# Mutating a minibinder against a Pseudomonas CBM11 domain-containing protein

The target is a CBM11 domain-containing protein from Pseudomonas.

Target sequence: MTNSKAVHDFTDFSNGNANGWRDTNGGGTIESPHYTAVFTTAGFPGGITALATIDKRFPVAFKQTKMHVKFRIRFPLGFKLETLRLYAAPSGGMVFDHPPIDNNWHVVQGEWTPTRDDVTGLTFFVEGPEQGVGQRVGFDDIEIVQD

Starting binder sequence: MKKLNLSKQKRIDIYIHVNFLIDDNISLDEIIEIARKDFKISDENLKEFKEYVKELFEIIKKKR

Computed backbone of the complex, before any changes:
Amino acid sequence: MTNSKAVHDFTDFSNGNANGWRDTNGGGTIESPHYTAVFTTAGFPGGITALATIDKRFPVAFKQTKMHVKFRIRFPLGFKLETLRLYAAPSGGMVFDHPPIDNNWHVVQGEWTPTRDDVTGLTFFVEGPEQGVGQRVGFDDIEIVQD
Amino acid sequence: MKKLNLSKQKRIDIYIHVNFLIDDNISLDEIIEIARKDFKISDENLKEFKEYVKELFEIIKKKR
């Protein structure tokens, strides 16, 4: 029997607290009150280029009810965003509409319903071309709420 | 990995999945088997899939 519960989770990165979000691929850092992900050089097989990932592992599996995701994100001027995605492999996730790329903070949101009962992690995935290597993408106010 | 017949989105999904599994303290062979089943990789594509996951594993381990 798999235990699960509806998630209510909020991260504002205050006091250097990442609330379990970690950079697994980009050398990101908390510049309070914001998390800053830095793109790494593309080197992944399969044509994946310029990758910033932050992920969080939750202590219990997600309920298979609608998940509401809302966060603030900031892209520097001239950043070429290819993919902005939240994913819980292999259950899917969502691809977000691109916010303005203007070095200002913008709210992005979306909804997704898990299709498996064993999902315990979420990954924000930001992809851009090699010219984005070294550029700084900010995350803040990450809110994950299930019905 | 030009022979692997998977969409770019599926290749990204496999990367994310392997990235999580590495922290579960399990072998590369176990990661391959878990991912093969979760992504329903056919026997025909299995060799190329194993090579892809091995490459991902090595790159992700380097960044840890």

All structures and binding effects described here are computed predictions rather than laboratory measurements.

## Candidate 1: R11→T/D13→V

Suppose the starting binder receives R11→T/D13→V. What happens to binding?

Prediction: Binding decreases. In the binder's first helix, R11 hydrogen-bonds to the target's G46 backbone, while D13 forms a salt bridge with target R85 and rests against Y87. Valine cannot supply that charge, though the mutant's placement is too uncertain to assign blame. Both mutations are dropped.

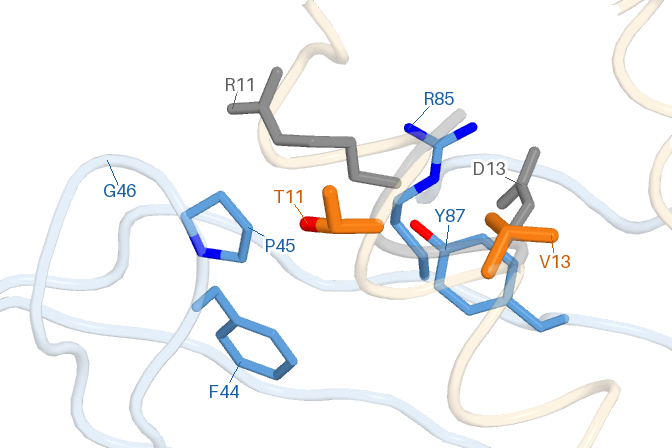
D13→V and R11→T near target G46, R85 and Y87, with old side chains gray, new ones orange and target residues blue. These views use one predicted model apiece and draw its polar contacts as dashes; the discussion ignores those that don't recur across predictions.

## Candidate 2: D23→P/I59→V

Relative to the best design so far, would D23→P/I59→V be expected to raise or lower binding?

Prediction: Lower it, most likely. Proline removes the charge that pairs with target R22 and may distort the first helix. Valine shortens a third-helix side chain lying against target P45. No reliable complex emerges, and neither mutation is kept.

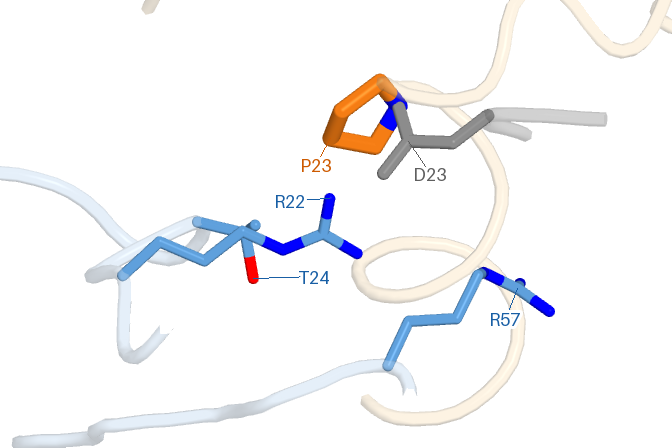
D23→P near target R22, T24 and R57.

## Candidate 3: Y15→Q/F20→W

Does Y15→Q/F20→W leave the target bound more firmly than the best design so far does?

Prediction: No, less firmly. Binder Y15 hydrogen-bonds to target N25 and touches F44, while binder F20 nestles among target D55, R57, G121 and L122. Glutamine gives up a ring and tryptophan may crowd its site, but the new arrangement is uncertain. The pair is discarded.

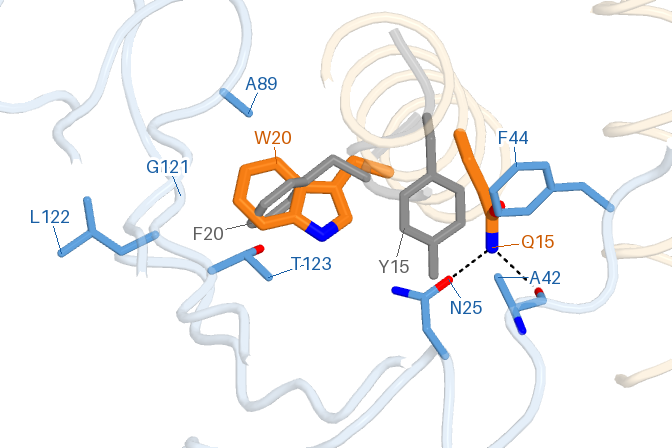
F20→W and Y15→Q near target N25, F44, G121 and L122.

## Candidate 4: Y15→F/F20→E

What happens to binding with Y15→F/F20→E?

Prediction: Binding decreases. Position 15 loses its hydrogen-bonding hydroxyl, and position 20 trades a ring for a negative charge near target D55. Either could hurt, and the model cannot place this binder reliably. The starting design stays.

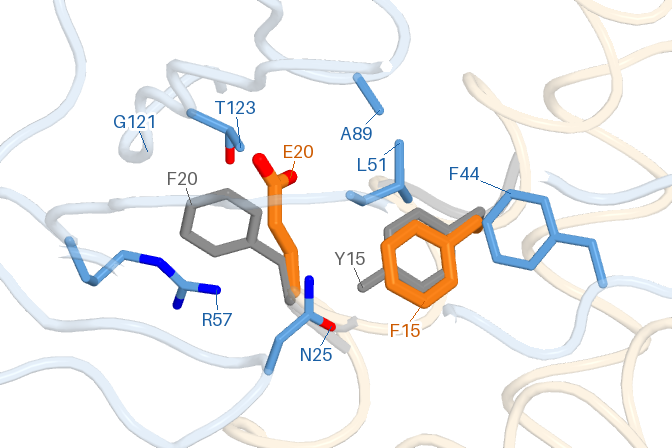
F20→E and Y15→F near target N25, F44, R57 and G121.

## Candidate 5: R11→P/R64→T

Would R11→P/R64→T be expected to raise or lower binding?

Prediction: Lower it sharply, most likely. Both arginines hydrogen-bond to the target's backbone, R11 at G46 and the terminal R64 at T24. Proline may also disrupt the first helix, although the new contacts are unknown. Neither mutation is kept.

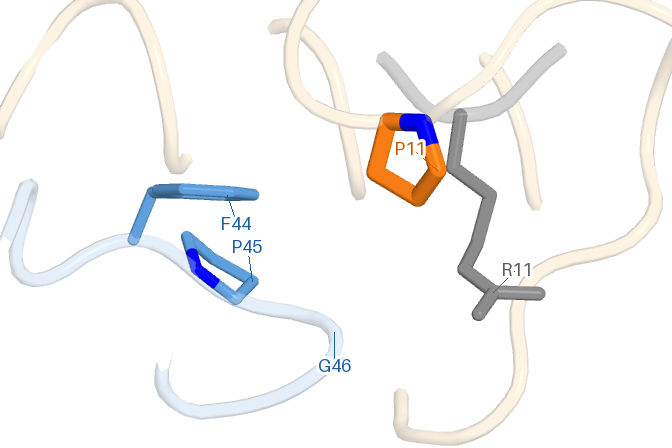
R11→P near target F44, P45 and G46.

## Candidate 6: I16→W/D23→Y

Is the target held more firmly after I16→W/D23→Y?

Prediction: No, less firmly. Binder I16 lies against target Y87, T123 and F125, where tryptophan may be too bulky. Tyrosine at 23 forfeits the salt bridge to target R22. The docking is uncertain, and the pair is dropped.

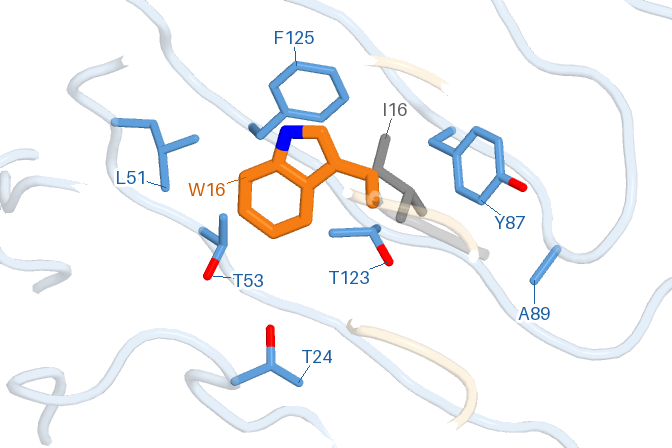
I16→W near target Y87, T123 and F125.

## Candidate 7: I16→Y/H17→V/K63→H

Suppose I16→Y/H17→V/K63→H is introduced. What happens to binding?

Prediction: Binding decreases greatly. Position 16 again receives a large ring, while the mutations also replace H17, against target A89 and P90, and K63, against target N25. Crowding is plausible, but no dependable structure shows it. The starting design stays.

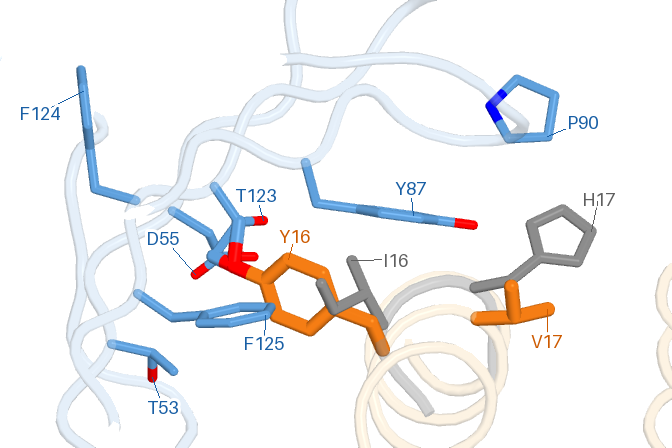
I16→Y and H17→V near target Y87, P90, T123 and F125.

## Candidate 8: E55→D/L56→I/R64→M

Would E55→D/L56→I/R64→M be expected to raise or lower binding?

Prediction: Lower it, most likely. Binder positions 55 and 56 still touch target P45, but M64 gives up arginine's hold on target T24. Binder I12 shifts from target I48 to F44, and I16 leaves target F125. These losses may outweigh removing a positive charge near target R22. The mutations are discarded.

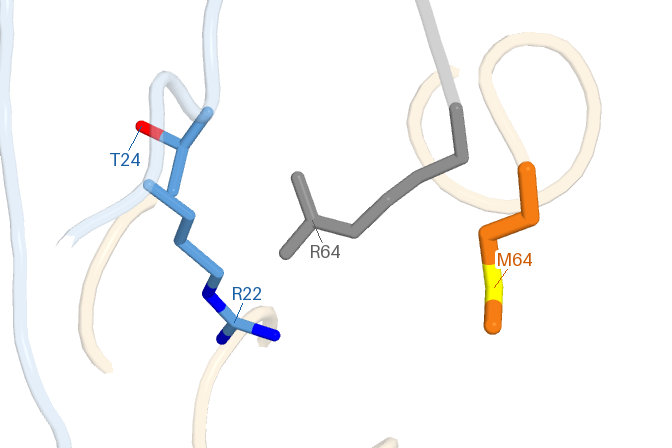
R64→M near target R22 and T24.

## Candidate 9: H17→N/K40→N

Does H17→N/K40→N leave the target bound more firmly?

Prediction: Yes, more firmly. Binder N17 retains histidine's contact with target P90 and adds a hydrogen bond to Y87. Binder F20 gains target A89, although R64 loses its hydrogen bond. Loop position 40 has no lasting target contact before or after, making N17 the likelier, though untested, contributor. This becomes the best design so far.

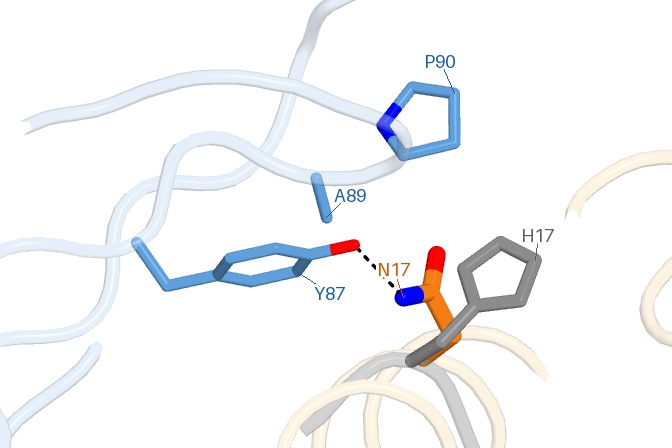
H17→N near target Y87, A89 and P90.

## Candidate 10: Q9→D/I14→V/I22→V

What happens to binding when Q9→D/I14→V/I22→V is added?

Prediction: Binding stays about the same. Binder Q9 rests against target R85, whereas D9 only grazes it despite their opposite charges. Binder positions 14 and 22 stay off the interface, and small packing changes elsewhere may cancel out. Candidate 9 remains the reference.

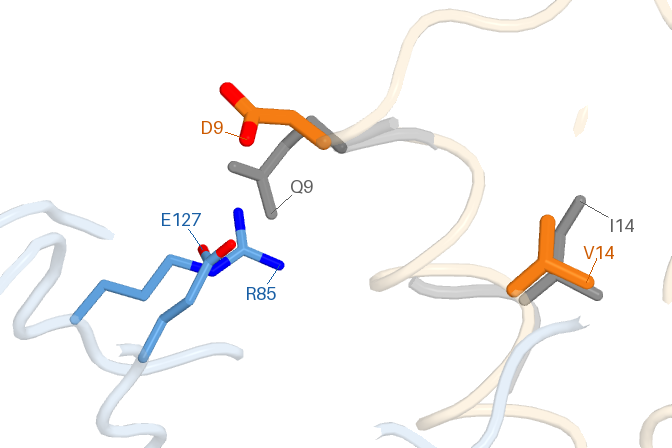
Q9→D and I14→V, shown with target R85 and E127.

## Candidate 11: N25→G/K63→I

Would N25→G/K63→I be expected to raise or lower binding?

Prediction: Lower it, most likely. Binder K63 hydrogen-bonds to target N25, while I63 merely brushes target T24. The binder's own position 25, in a loop, has no lasting target contact, but glycine could loosen the fold. Binder R11 regains its bond to target G46, yet the pair is not kept.

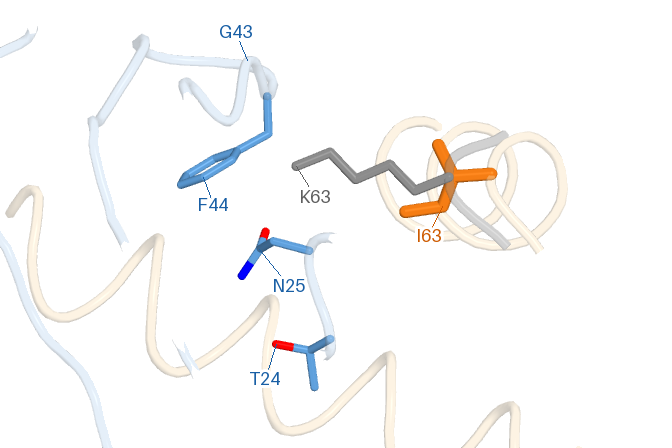
K63→I near target T24 and N25.

## Candidate 12: R11→Q/D23→Y

Is the target held more firmly after R11→Q/D23→Y?

Prediction: No, much less firmly. Binder R11 now only skims target G46, whereas D23 still pairs with target R22. Losing that salt bridge is a plausible cause, though the mutant cannot be placed with confidence. Candidate 9 stays.

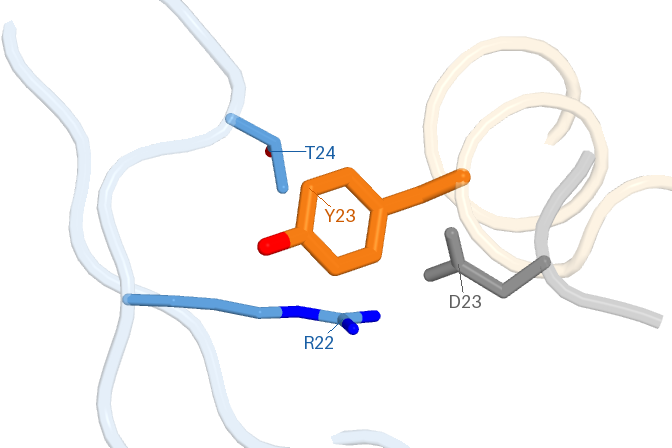
D23→Y near target R22 and T24.

## Candidate 13: D13→S/N19→L

Suppose D13→S/N19→L is introduced. What happens to binding?

Prediction: Binding decreases. Binder S13 still touches target Y87 but loses the salt bridge to R85. Binder L19 still touches target T24 but cannot make asparagine's hydrogen bond to it. Either polar loss could matter, and the pair is dropped.

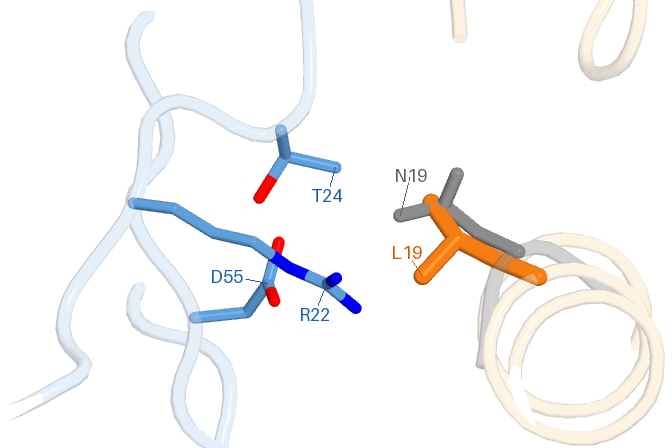
N19→L near target R22, T24 and D55.

## Candidate 14: D13→L/I59→V

Would D13→L/I59→V be expected to raise or lower binding?

Prediction: Lower it sharply, most likely. Binder L13 lies against target R85, Y87 and F125, but leaves R85 without its charged partner. Binder V59 keeps target P45, while N17 slips from target P90 and F20 from target D55. Added nonpolar contact apparently cannot compensate, and neither mutation is kept.

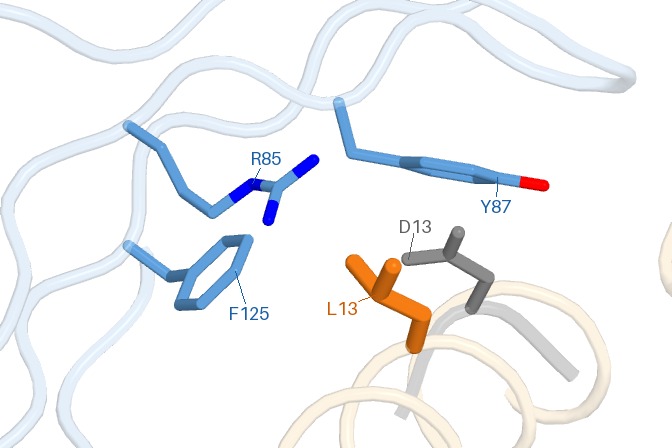
D13→L near target R85, Y87 and F125.

## Candidate 15: Q9→D/Y15→W/F39→M

Does Q9→D/Y15→W/F39→M leave the target bound more firmly?

Prediction: Yes, more firmly. Where Y15 rests on target F44, the broader W15 ring spreads across target N25, G43, F44, L51, T53 and F125. This time D9 forms a salt bridge with target R85 and a hydrogen bond to Y87. Position 39 stays marginal, and binder N19 loses its hydrogen bond to target T24. Both W15 and D9 may contribute. This becomes the best design so far.

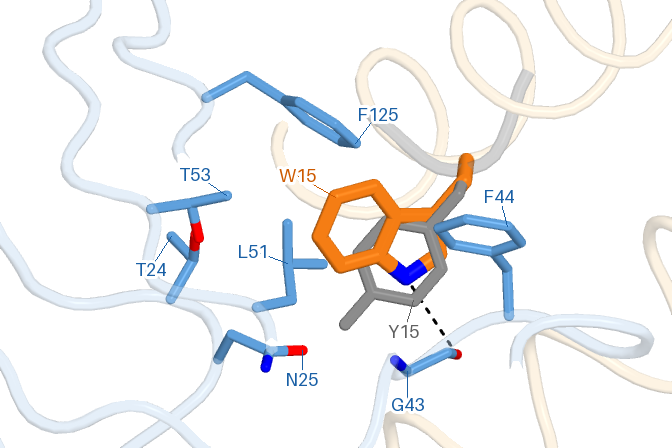
Y15→W near target G43, F44, L51, T53 and F125.

## Candidate 16: K8→R/D13→S

What happens to binding when K8→R/D13→S is added?

Prediction: Binding increases. Binder R8 preserves lysine's salt bridge to target E127, and position 13 eases away from target Y87. The contacts do not explain the gain. However, D9 has taken over from D13 as the partner of target R85, which may be why serine is tolerated here, unlike in candidate 13. Both mutations are carried forward.

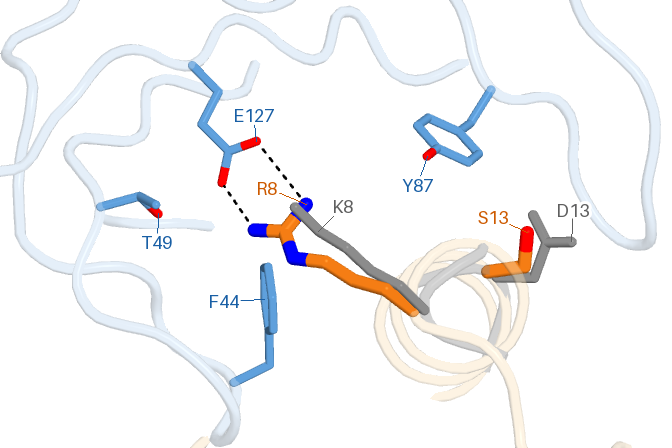
K8→R and D13→S near target Y87 and E127.

## Candidate 17: I12→V/I16→M

Would I12→V/I16→M be expected to raise or lower binding?

Prediction: Lower it sharply, most likely. Both positions keep their target neighbors: F44, Y87 and F125 for position 12, and Y87 and T123 for position 16. Yet binder W15 loses target T53 and G43, including a backbone hydrogen bond, while N19 gains hydrogen bonds to target T24 and D55. The isoleucines may help seat the tryptophan, and both are retained.

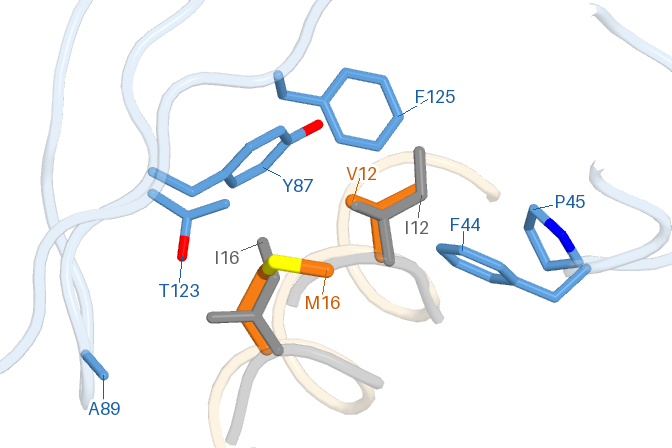
I12→V and I16→M near target F44, Y87, T123 and F125.

## Candidate 18: D38→N/K63→I

Is the target held more firmly after D38→N/K63→I?

Prediction: No, about as firmly. In the second helix, N38 keeps aspartate's contacts with target P90 and R116 while removing a like charge near target D118. Binder I63 loses the hydrogen bond to the target's N25 backbone. The effects may cancel, or both may be small. Candidate 16 stays.

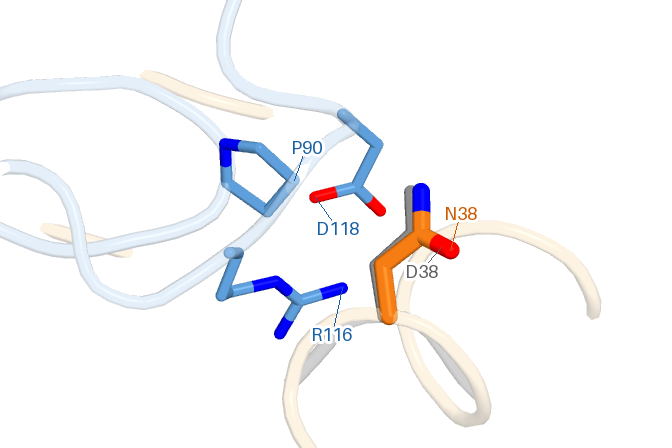
D38→N near target P90, R116 and D118.

## Candidate 19: I12→F/W15→L

Suppose I12→F/W15→L is introduced. What happens to binding?

Prediction: Binding decreases greatly. Binder F12 keeps isoleucine's neighbors and also reaches target E127. L15, however, has no lasting target contact, giving up tryptophan's broad packing and its hydrogen bond to target G43. That is the likelier cause, though neither mutation is tried alone. The pair is discarded.

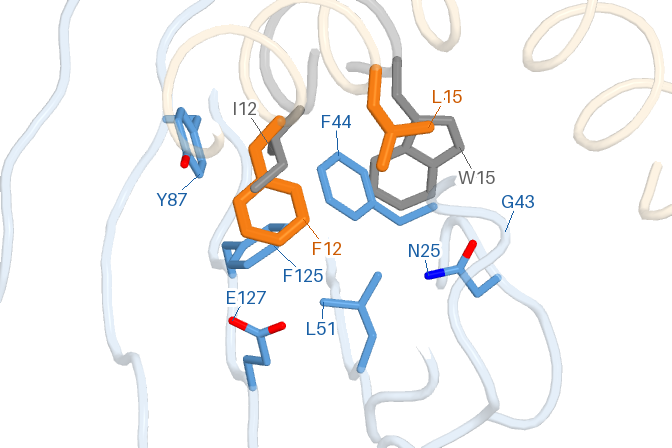
W15→L and I12→F near target G43, F44, L51, F125 and E127.

## What this target wants from a binder

The best design overall is candidate 16, carrying K8→R/Q9→D/D13→S/Y15→W/H17→N/F39→M/K40→N. It is predicted to bind far better than the starting design, with a confidently modelled interface.

Final binder sequence: MKKLNLSRDKRISIWINVNFLIDDNISLDEIIEIARKDMNISDENLKEFKEYVKELFEIIKKKR

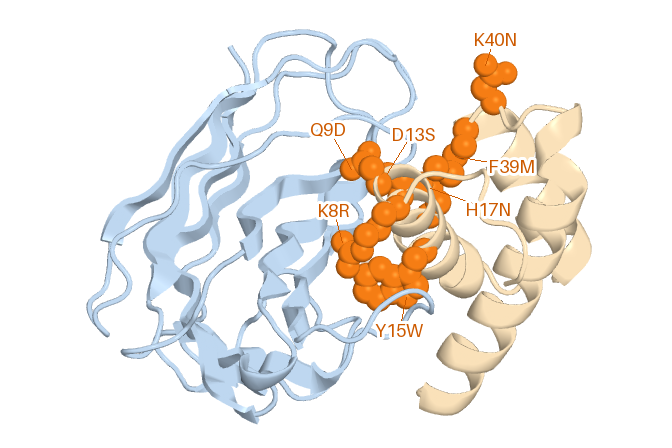
The whole final complex, with the target pale blue, the binder pale orange and side chains that differ from the start as orange spheres.

The predictions favor a first helix with a closely fitted nonpolar center: isoleucines at 12 and 16 against target Y87 and its neighbors, tryptophan at 15 across target F44, L51 and F125, and phenylalanine at 20 by target R57, A89 and G121. A small polar asparagine suits position 17, beside target P90.

Around that center they favor complementary charges: binder R8 for target E127, D9 for R85, D23 for R22 and D24 for R57. Serine suits position 13 once D9 pairs with target R85. Binder Y52, E55, L56 and I59 add support from the third helix, against target F44 and P45.

The predictions argue against prolines in the first helix, large rings at 16, a small side chain at 15, replacing F20, and leaving target R22 or R85 without an acidic partner. Because every candidate combines mutations, these preferences for individual positions remain inferences.